# Nanobody mutations against a FeoA-like protein

The target was a bacterial ferrous iron transporter FeoA-like domain-containing protein.

Target sequence: MDLSKVKVGKTVIIKKINLKGTLKRKFMDMGILEGEMVTLEKIAPMGDPLEVTIKNYKLSLRKNEASLIEVEEVQ

Starting nanobody, numbered sequentially along its chain: QVQLQESGGGLVQPGGSLRLSCAASGFTGNIQYMYWVRQAPGEGREWVSVIRVSNGDTYYADSVKGRFTIARDNVKNTLYLLMDSLKSDDTAVYYCAAYEKNPRRHTSASHWGQGTQVTVSS

Co-folded model of the target and the binder:
């Protein structure tokens, strides 16, 4: 599944990061790699953007950006 | 401050077994998950297994299901990974991790050990 499908309040593990360009570089500079855990904090009322917590950063991601991050649900 | 130290890695023949240990020290009251991640030479990191601290539920990557077992000793504050039926593909540095949530600061991050090498010779 991808990060755009995660329910608010759930914590997931990054399996693969398919980001390109500037956002990919931003993740690499922040040290965000496969195996990091991500918590979905909230989704804006229009369903976009998503706010997540990764490595103590709070990030806003567009739905199409979040869809490029493959995750595993911790059930 | 939580600190993690892995041990138990080594050289093993295919089909063999190893038990990895991860000693946790420091405050662990806000730890939600403990888990193992591995990194093979020239590869990205791959999660292996997770345990939820609150209830003991366990989760496994498909590549290790039926061969690996994660367990936690709450008294010793030690995480284990029991590895059976080892294959050359399992050769990697294995990292122990603990995911801490801090509700007062609204932050969360994983703490990581330094890793222990597992080598499965073919």
């Amino acid at each position: 599944m991808d990060l755009s499908k995660v329910k608010v309040g759930k914590t997931v593990i990054i399996k693969k990061i398919n980001l390109k360009g500037t956002l990919k570089r931003k993740f690499m500079d922040m040290g965000i790699l496969e195996g990091e855990m991500v918590t979905l904090e909230k989704i804006a009322p229009m369903g976009d953007p998503l706010e997540v917590t990764i490595k103590n950063y709070k990030l806003s991601l567009r739905k199409n950006e979040a869809s490029l991050i493959e995750v595993e649900e911790v059930q | 401050q939580v600190q993690l130290q892995e041990s138990g890695g080594g050289l093993v023949q295919p089909g063999g077994s190893l038990r990895l240990s991860c000693a946790a020290s420091g405050f662990t009251g806000n730890i939600q998950y403990m888990y193992w991640v591995r990194q093979a030479p020239g590869e990205g990191r791959e999660w292996v297994s997770v345990i939820r601290v609150s209830n003991g539920d366990t989760y496994y990557a498909d590549s290790v299901k039926g061969r690996f077992t994660i367990a936690r000793d709450n008294v010793k504050n030690t995480l284990y990974l029991l590895m059976d039926s080892l294959k050359s593909d399992d050769t990697a540095v294995y990292y122990c991790a603990a995911y801490e949530k801090n509700p007062r600061r609204h932050t969360s991050a994983s703490h990581w050990g330094q890793g222990t090498q597992v080598t499965v010779s073919s």

All structures and binding outcomes here were predicted by computer, and none was measured.

## K101Y

K101Y was a large loss for predicted binding. The binder's K101, in CDR3, had only grazed target T39, yet with tyrosine there the complex could not be modelled confidently. That light contact did not explain the loss. Possibly the rigid ring fitted poorly, or the positive charge had been useful near target E41. The starting nanobody remained the parent sequence.

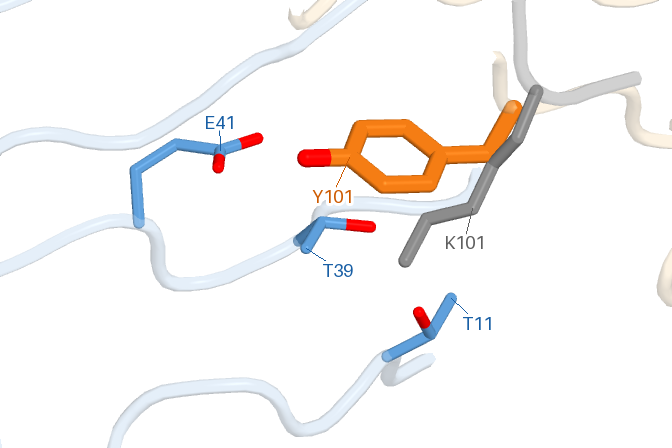
K101Y near target T11, T39 and E41, with the old side chain in gray, the new one in orange and target residues in blue. The close-ups each come from a single predicted structure, whose polar contacts are dashed; a bond that most other predictions lack is treated as absent in the text.

## S108G

S108G had a favorable effect on computed binding. In CDR3, serine had used its backbone to hydrogen-bond with target N56, including a backbone-to-backbone pairing. Glycine kept these bonds, and binder K101 gained a salt bridge with target E41. Removing the side chain may have let the loop settle more closely against the target. S108G was carried forward into the parent sequence.

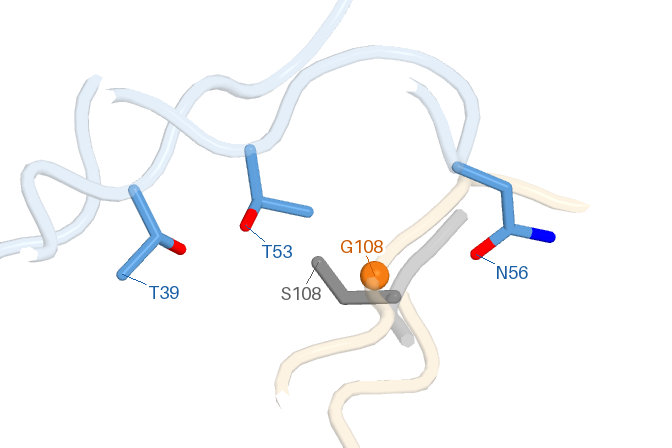
S108G beside target T39, T53 and N56.

## K101R

Predicted binding after K101R was stronger. Arginine preserved the salt bridge from this CDR3 position to target E41 and also packed against target T39, while binder G108 gained a backbone hydrogen bond with target K55. Arginine's longer reach and flat, charged end probably let it serve both E41 and T39. The parent sequence became S108G+K101R.

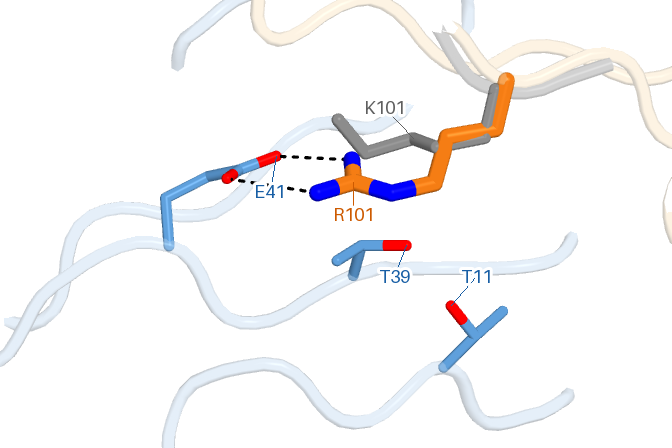
K101R with target T11, T39 and E41.

## G108N

The G108N candidate was predicted to associate far less readily than the parent sequence. Glycine had paired the CDR3 backbone with that of target K55 and N56, whereas asparagine left no reliable binding arrangement. Such a close approach between backbones probably left too little room for an amide side chain, and glycine was kept.

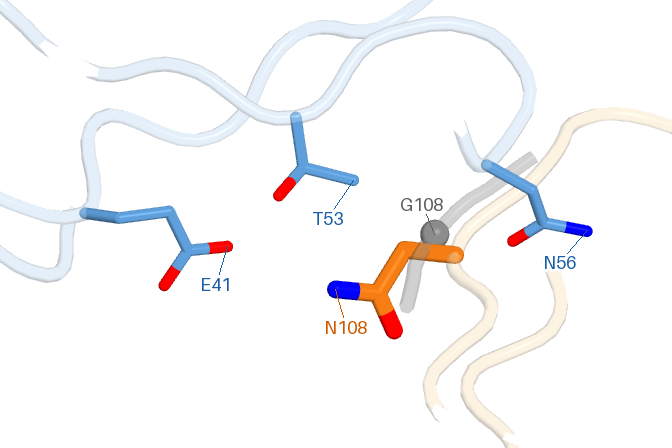
G108N near target E41, T53 and N56.

## Q32H

With Q32H, modelled affinity was neither appreciably raised nor lowered. The CDR1 glutamine had just brushed target T11, and histidine made no lasting contact with the target. The position seemed to lie at the rim of the interface, where exchanging these polar side chains mattered little. The parent sequence retained Q32.

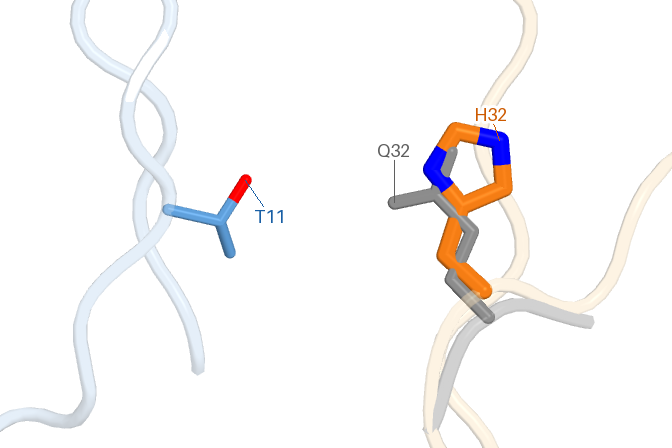
Q32H and target T11.

## Y99E

Y99E brought a large loss in predicted binding. The CDR3 tyrosine had rested against target T11 and M37 and hydrogen-bonded to target T39. The glutamate candidate could not be placed with confidence. Glutamate can accept hydrogen bonds, but it probably made a poor substitute for a ring lying against nonpolar methionine, where burying a charge is costly. The mutation was dropped.

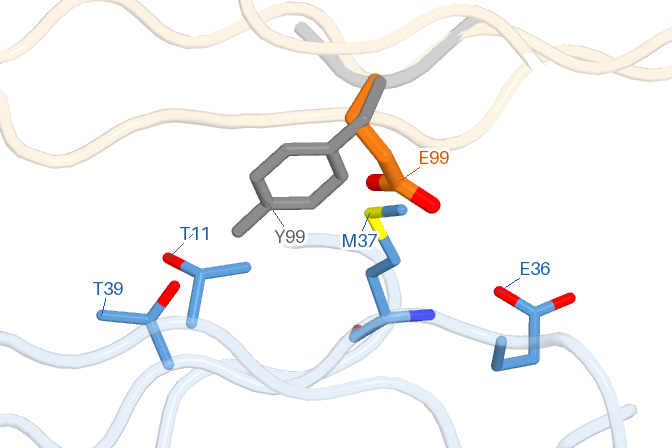
Y99E among target T11, E36, M37 and T39.

## A109D

The computed effect of A109D on binding was unfavorable. This CDR3 alanine had sat against target K55 and N56. Aspartate still touched K55 and formed a salt bridge with it, but it lost the N56 contact and came close to the negatively charged target E36. Repulsion and lost packing apparently outweighed the new ion pair, a reminder that a charge must suit all its neighbors. Alanine stayed.

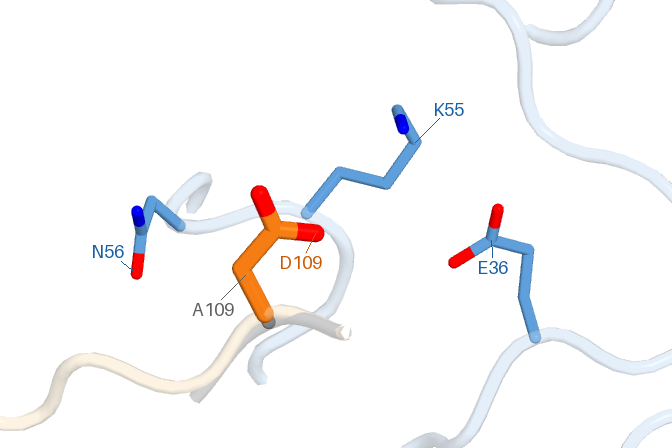
A109D with target E36, K55 and N56.

## Y99N

Binding after Y99N was predicted to be much weaker. Where tyrosine had linked CDR3 to target T11, M37 and T39, asparagine gave no dependable model of the complex. Because asparagine is neutral, charge alone could not account for both this result and Y99E. The likelier common cause was loss of the ring's surface and reach, and the parent sequence kept Y99.

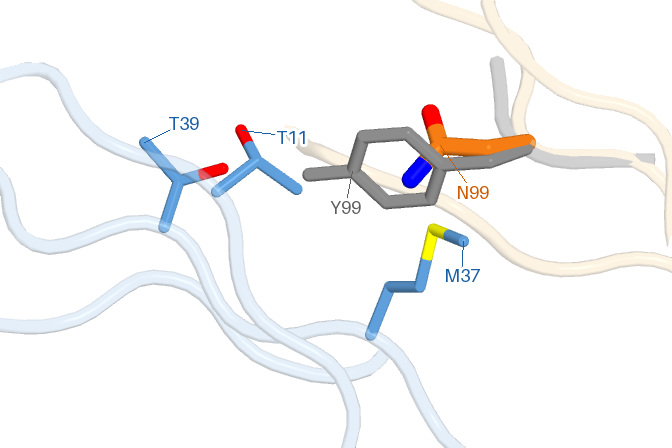
Y99N beside target T11, M37 and T39.

## G108A

The G108A candidate was expected to bind less readily than the parent sequence. Alanine kept CDR3's hydrogen bonds to target N56 and touched target T53, while binder T107 gained contact with N56. However, the backbone bond to target K55 disappeared, as did the hydrogen bond from binder H106 to target E41. Even a methyl group seemed enough to shift the loop, and the mutation was not kept.

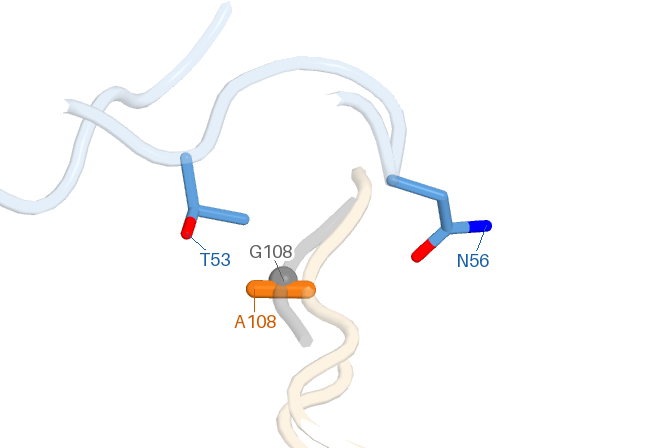
G108A next to target T53 and N56.

## Y99I

Y99I sharply lowered modelled affinity. Isoleucine maintained the CDR3 contact with target M37 but lost the packing on target T11 and the hydrogen bond to target T39. Elsewhere, binder Y33 came away from target V74, binder R101 stopped packing against T39, and binder H106 lost its hydrogen bond to target E41.

A new hydrogen bond from binder S110 to target E36 did not compensate. Hydrophobicity alone appeared insufficient at a position where tyrosine offered both a flat ring and a polar tip. Y99 was retained.

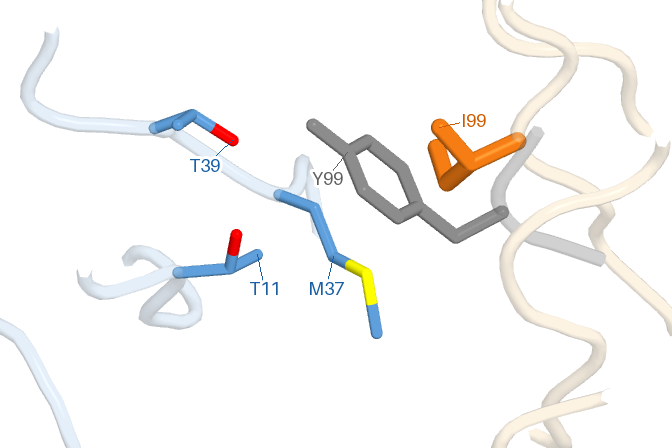
Y99I with target T11, M37 and T39.

## Y33H

Y33H was a major loss for computed binding. In CDR1, tyrosine had spanned target T11, M37 and V74, and with histidine no trustworthy bound structure emerged. Histidine is also aromatic, but its smaller, more polar ring probably covered this largely nonpolar patch poorly. The parent sequence was unchanged.

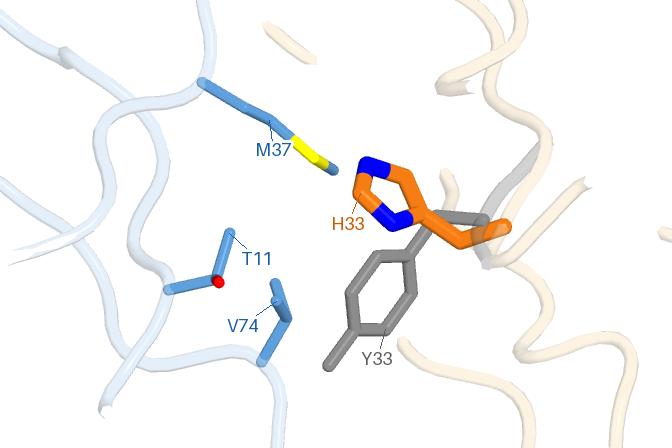
Y33H near target T11, M37 and V74.

## A109W

A109W had a strongly unfavorable effect on predicted binding. Tryptophan lay against target K55 and N56, just as alanine had. The damage appeared elsewhere in CDR3, where H106 lost contact with target K58 and G108 lost its backbone bond to K55. The bulky ring may have displaced the loop while preserving its own contacts. The candidate was set aside.

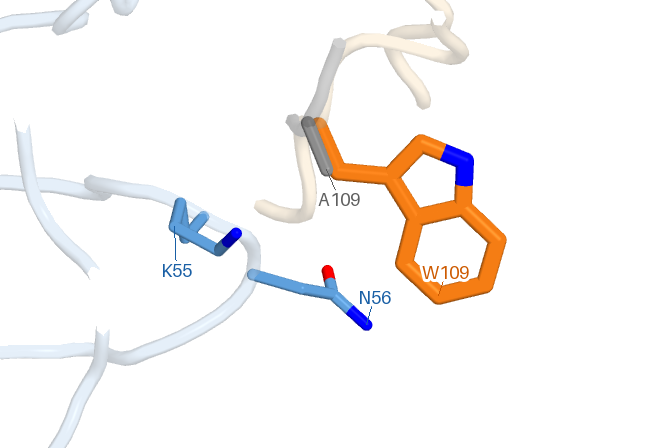
A109W beside target K55 and N56.

## G108I

Modelled binding after G108I was far weaker. Glycine's backbone bonds with target K55 and N56 gave way to a complex too uncertain to interpret. Isoleucine branches close to the backbone and probably crowded this part of CDR3. The series suggested a size limit: serine and alanine fared worse than glycine, and the larger asparagine and isoleucine much worse. G108 remained.

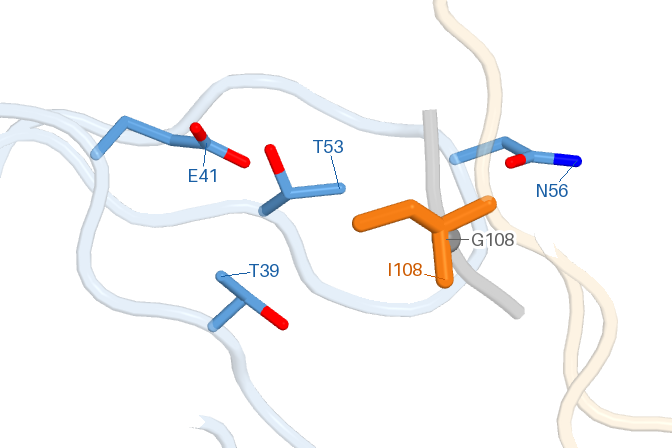
G108I among target T39, E41, T53 and N56.

## S110R

The S110R candidate was computed to associate much less readily than the parent sequence. The CDR3 serine had made only glancing contact with target M37, and the arginine candidate had no well-defined placement. The contacts offered no clear explanation, although a long, charged side chain may not have fitted where serine did. Serine was kept.

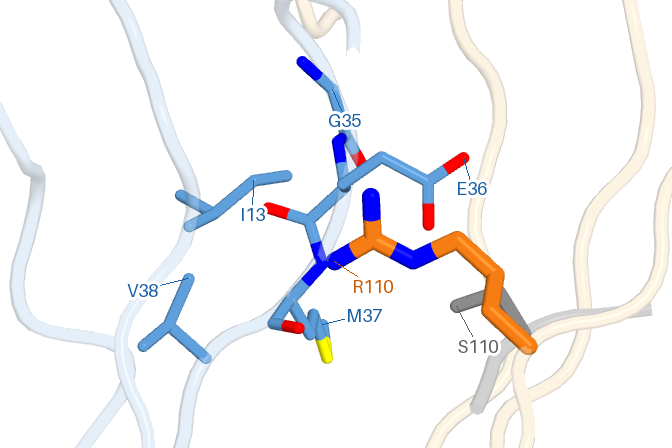
S110R with target I13, G35, E36, M37 and V38.

## Y35R

With Y35R, predicted affinity fell steeply. The binder's Y35, in CDR1, had hydrogen-bonded to the backbone of target G35 and leaned against target M37. No convincing complex was obtained with arginine. Although arginine can donate hydrogen bonds, its charge and flexibility probably suited this partly nonpolar site less well than a hydroxyl held on a rigid ring. The mutation was not carried forward.

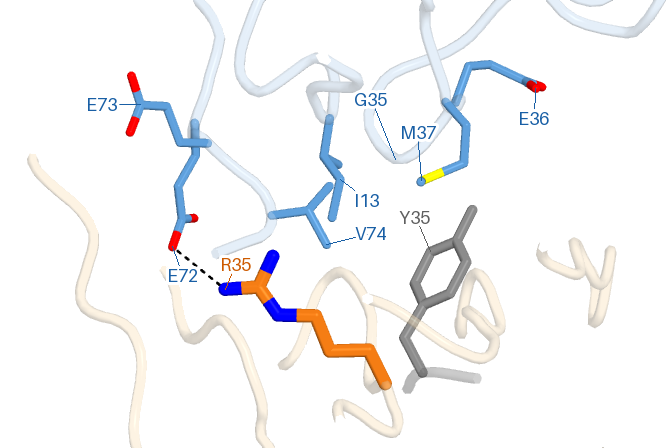
Y35R amid target residues including I13, G35, M37 and E72.

## D57N

D57N was a gain for predicted binding. Neither aspartate nor asparagine at this CDR2 position made a persistent contact with the target, and elsewhere binder H106 lost its packing against target K58. The contacts therefore did not explain the gain. One possibility was that removing a negative charge eased repulsion from the target's C-terminus at Q75. The parent sequence became S108G+K101R+D57N.

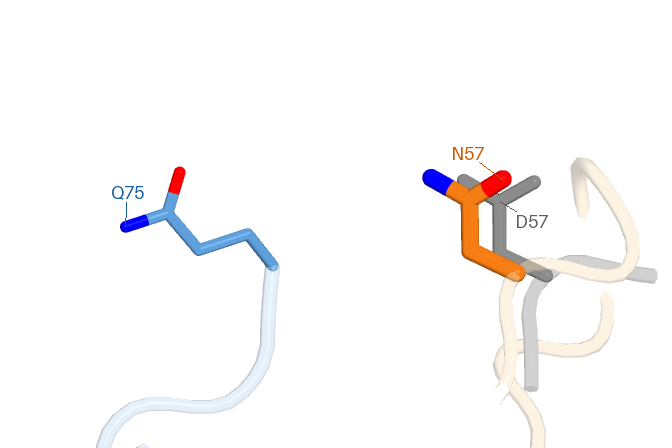
D57N and target Q75.

## Y33V

The modelled effect of Y33V on binding was unfavorable. In the new parent sequence, this CDR1 tyrosine covered target T11, M37 and V74 and also hydrogen-bonded to the backbone of V74. Valine reached only M37. In addition, binder A109 lost contact with target N56, and framework W112 lost its packing and hydrogen bond with target E36. Valine seemed to suit the nonpolar patch but was too short to span it, and tyrosine stayed.

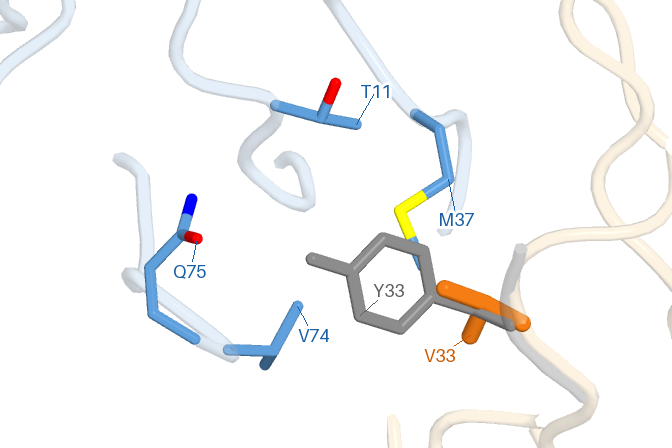
Y33V beside target T11, M37, V74 and Q75.

## Y33N

Binding after Y33N was expected to be far weaker. Without the CDR1 tyrosine's packing on target T11, M37 and V74 and its bond to the V74 backbone, the nanobody could not be positioned reliably. Both polar replacements, histidine and asparagine, cost more than valine relative to their parent sequences, suggesting that nonpolar surface mattered here as well as size. The mutation was dropped.

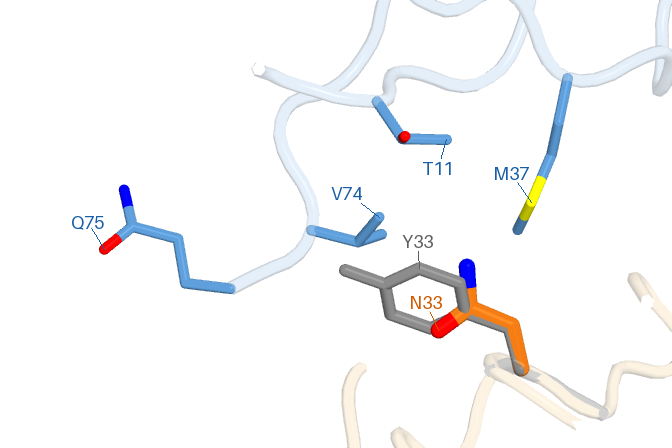
Y33N with target T11, M37, V74 and Q75.

## The final design: S108G+K101R+D57N

The best candidate overall was S108G+K101R+D57N. Its predicted binding was far better than that of the starting nanobody, and its interface was modelled with confidence.

Final sequence: QVQLQESGGGLVQPGGSLRLSCAASGFTGNIQYMYWVRQAPGEGREWVSVIRVSNGNTYYADSVKGRFTIARDNVKNTLYLLMDSLKSDDTAVYYCAAYERNPRRHTGASHWGQGTQVTVSS

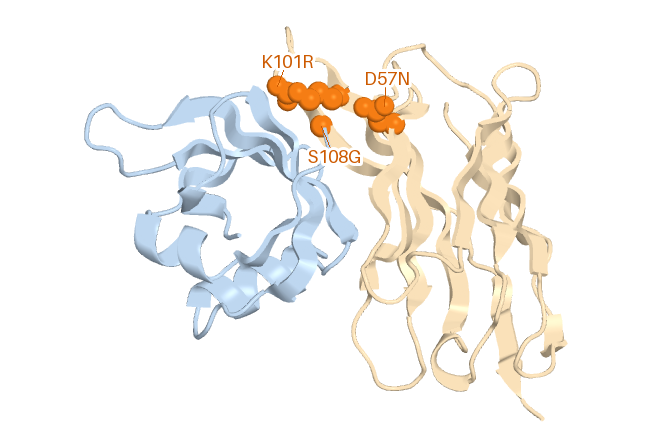
The whole final complex, with the target in pale blue, the binder in pale orange and the side chains that differ from the start as orange spheres.

## What the predictions favored against this target

The predictions favored tyrosines at binder positions 33, 35 and 99, gathered around target M37. Each combined packing with a hydrogen bond: Y33 to the backbone of target V74, Y35 to the backbone of target G35, and Y99 to target T39. Every replacement tried at these positions weakened predicted binding.

In CDR3, they favored arginine at 101 to pair with target E41, glycine at 108 to bond with the backbone of target K55 and N56, and a small, neutral alanine at 109. In CDR2, asparagine was preferred to aspartate at 57, for reasons that remained uncertain.

Other contacts completed the modelled interface but were not tested by mutation. Binder H106 bonded to target E41, and CDR2 residues V50, R52 and Y59 gathered around target V74 and Q75. In the framework, R45 met target L33 and E34, W47 met target I13 and E72, and W112 met target G35 and E36.

The predictions argued against giving up the central tyrosines, adding a side chain at 108, placing bulk or negative charge at 109, or introducing tyrosine at 101 or arginine at 110. Overall, they favored aromatic cover over target M37, a positive charge facing target E41, and a compact stretch of CDR3 lying close against the target's backbone.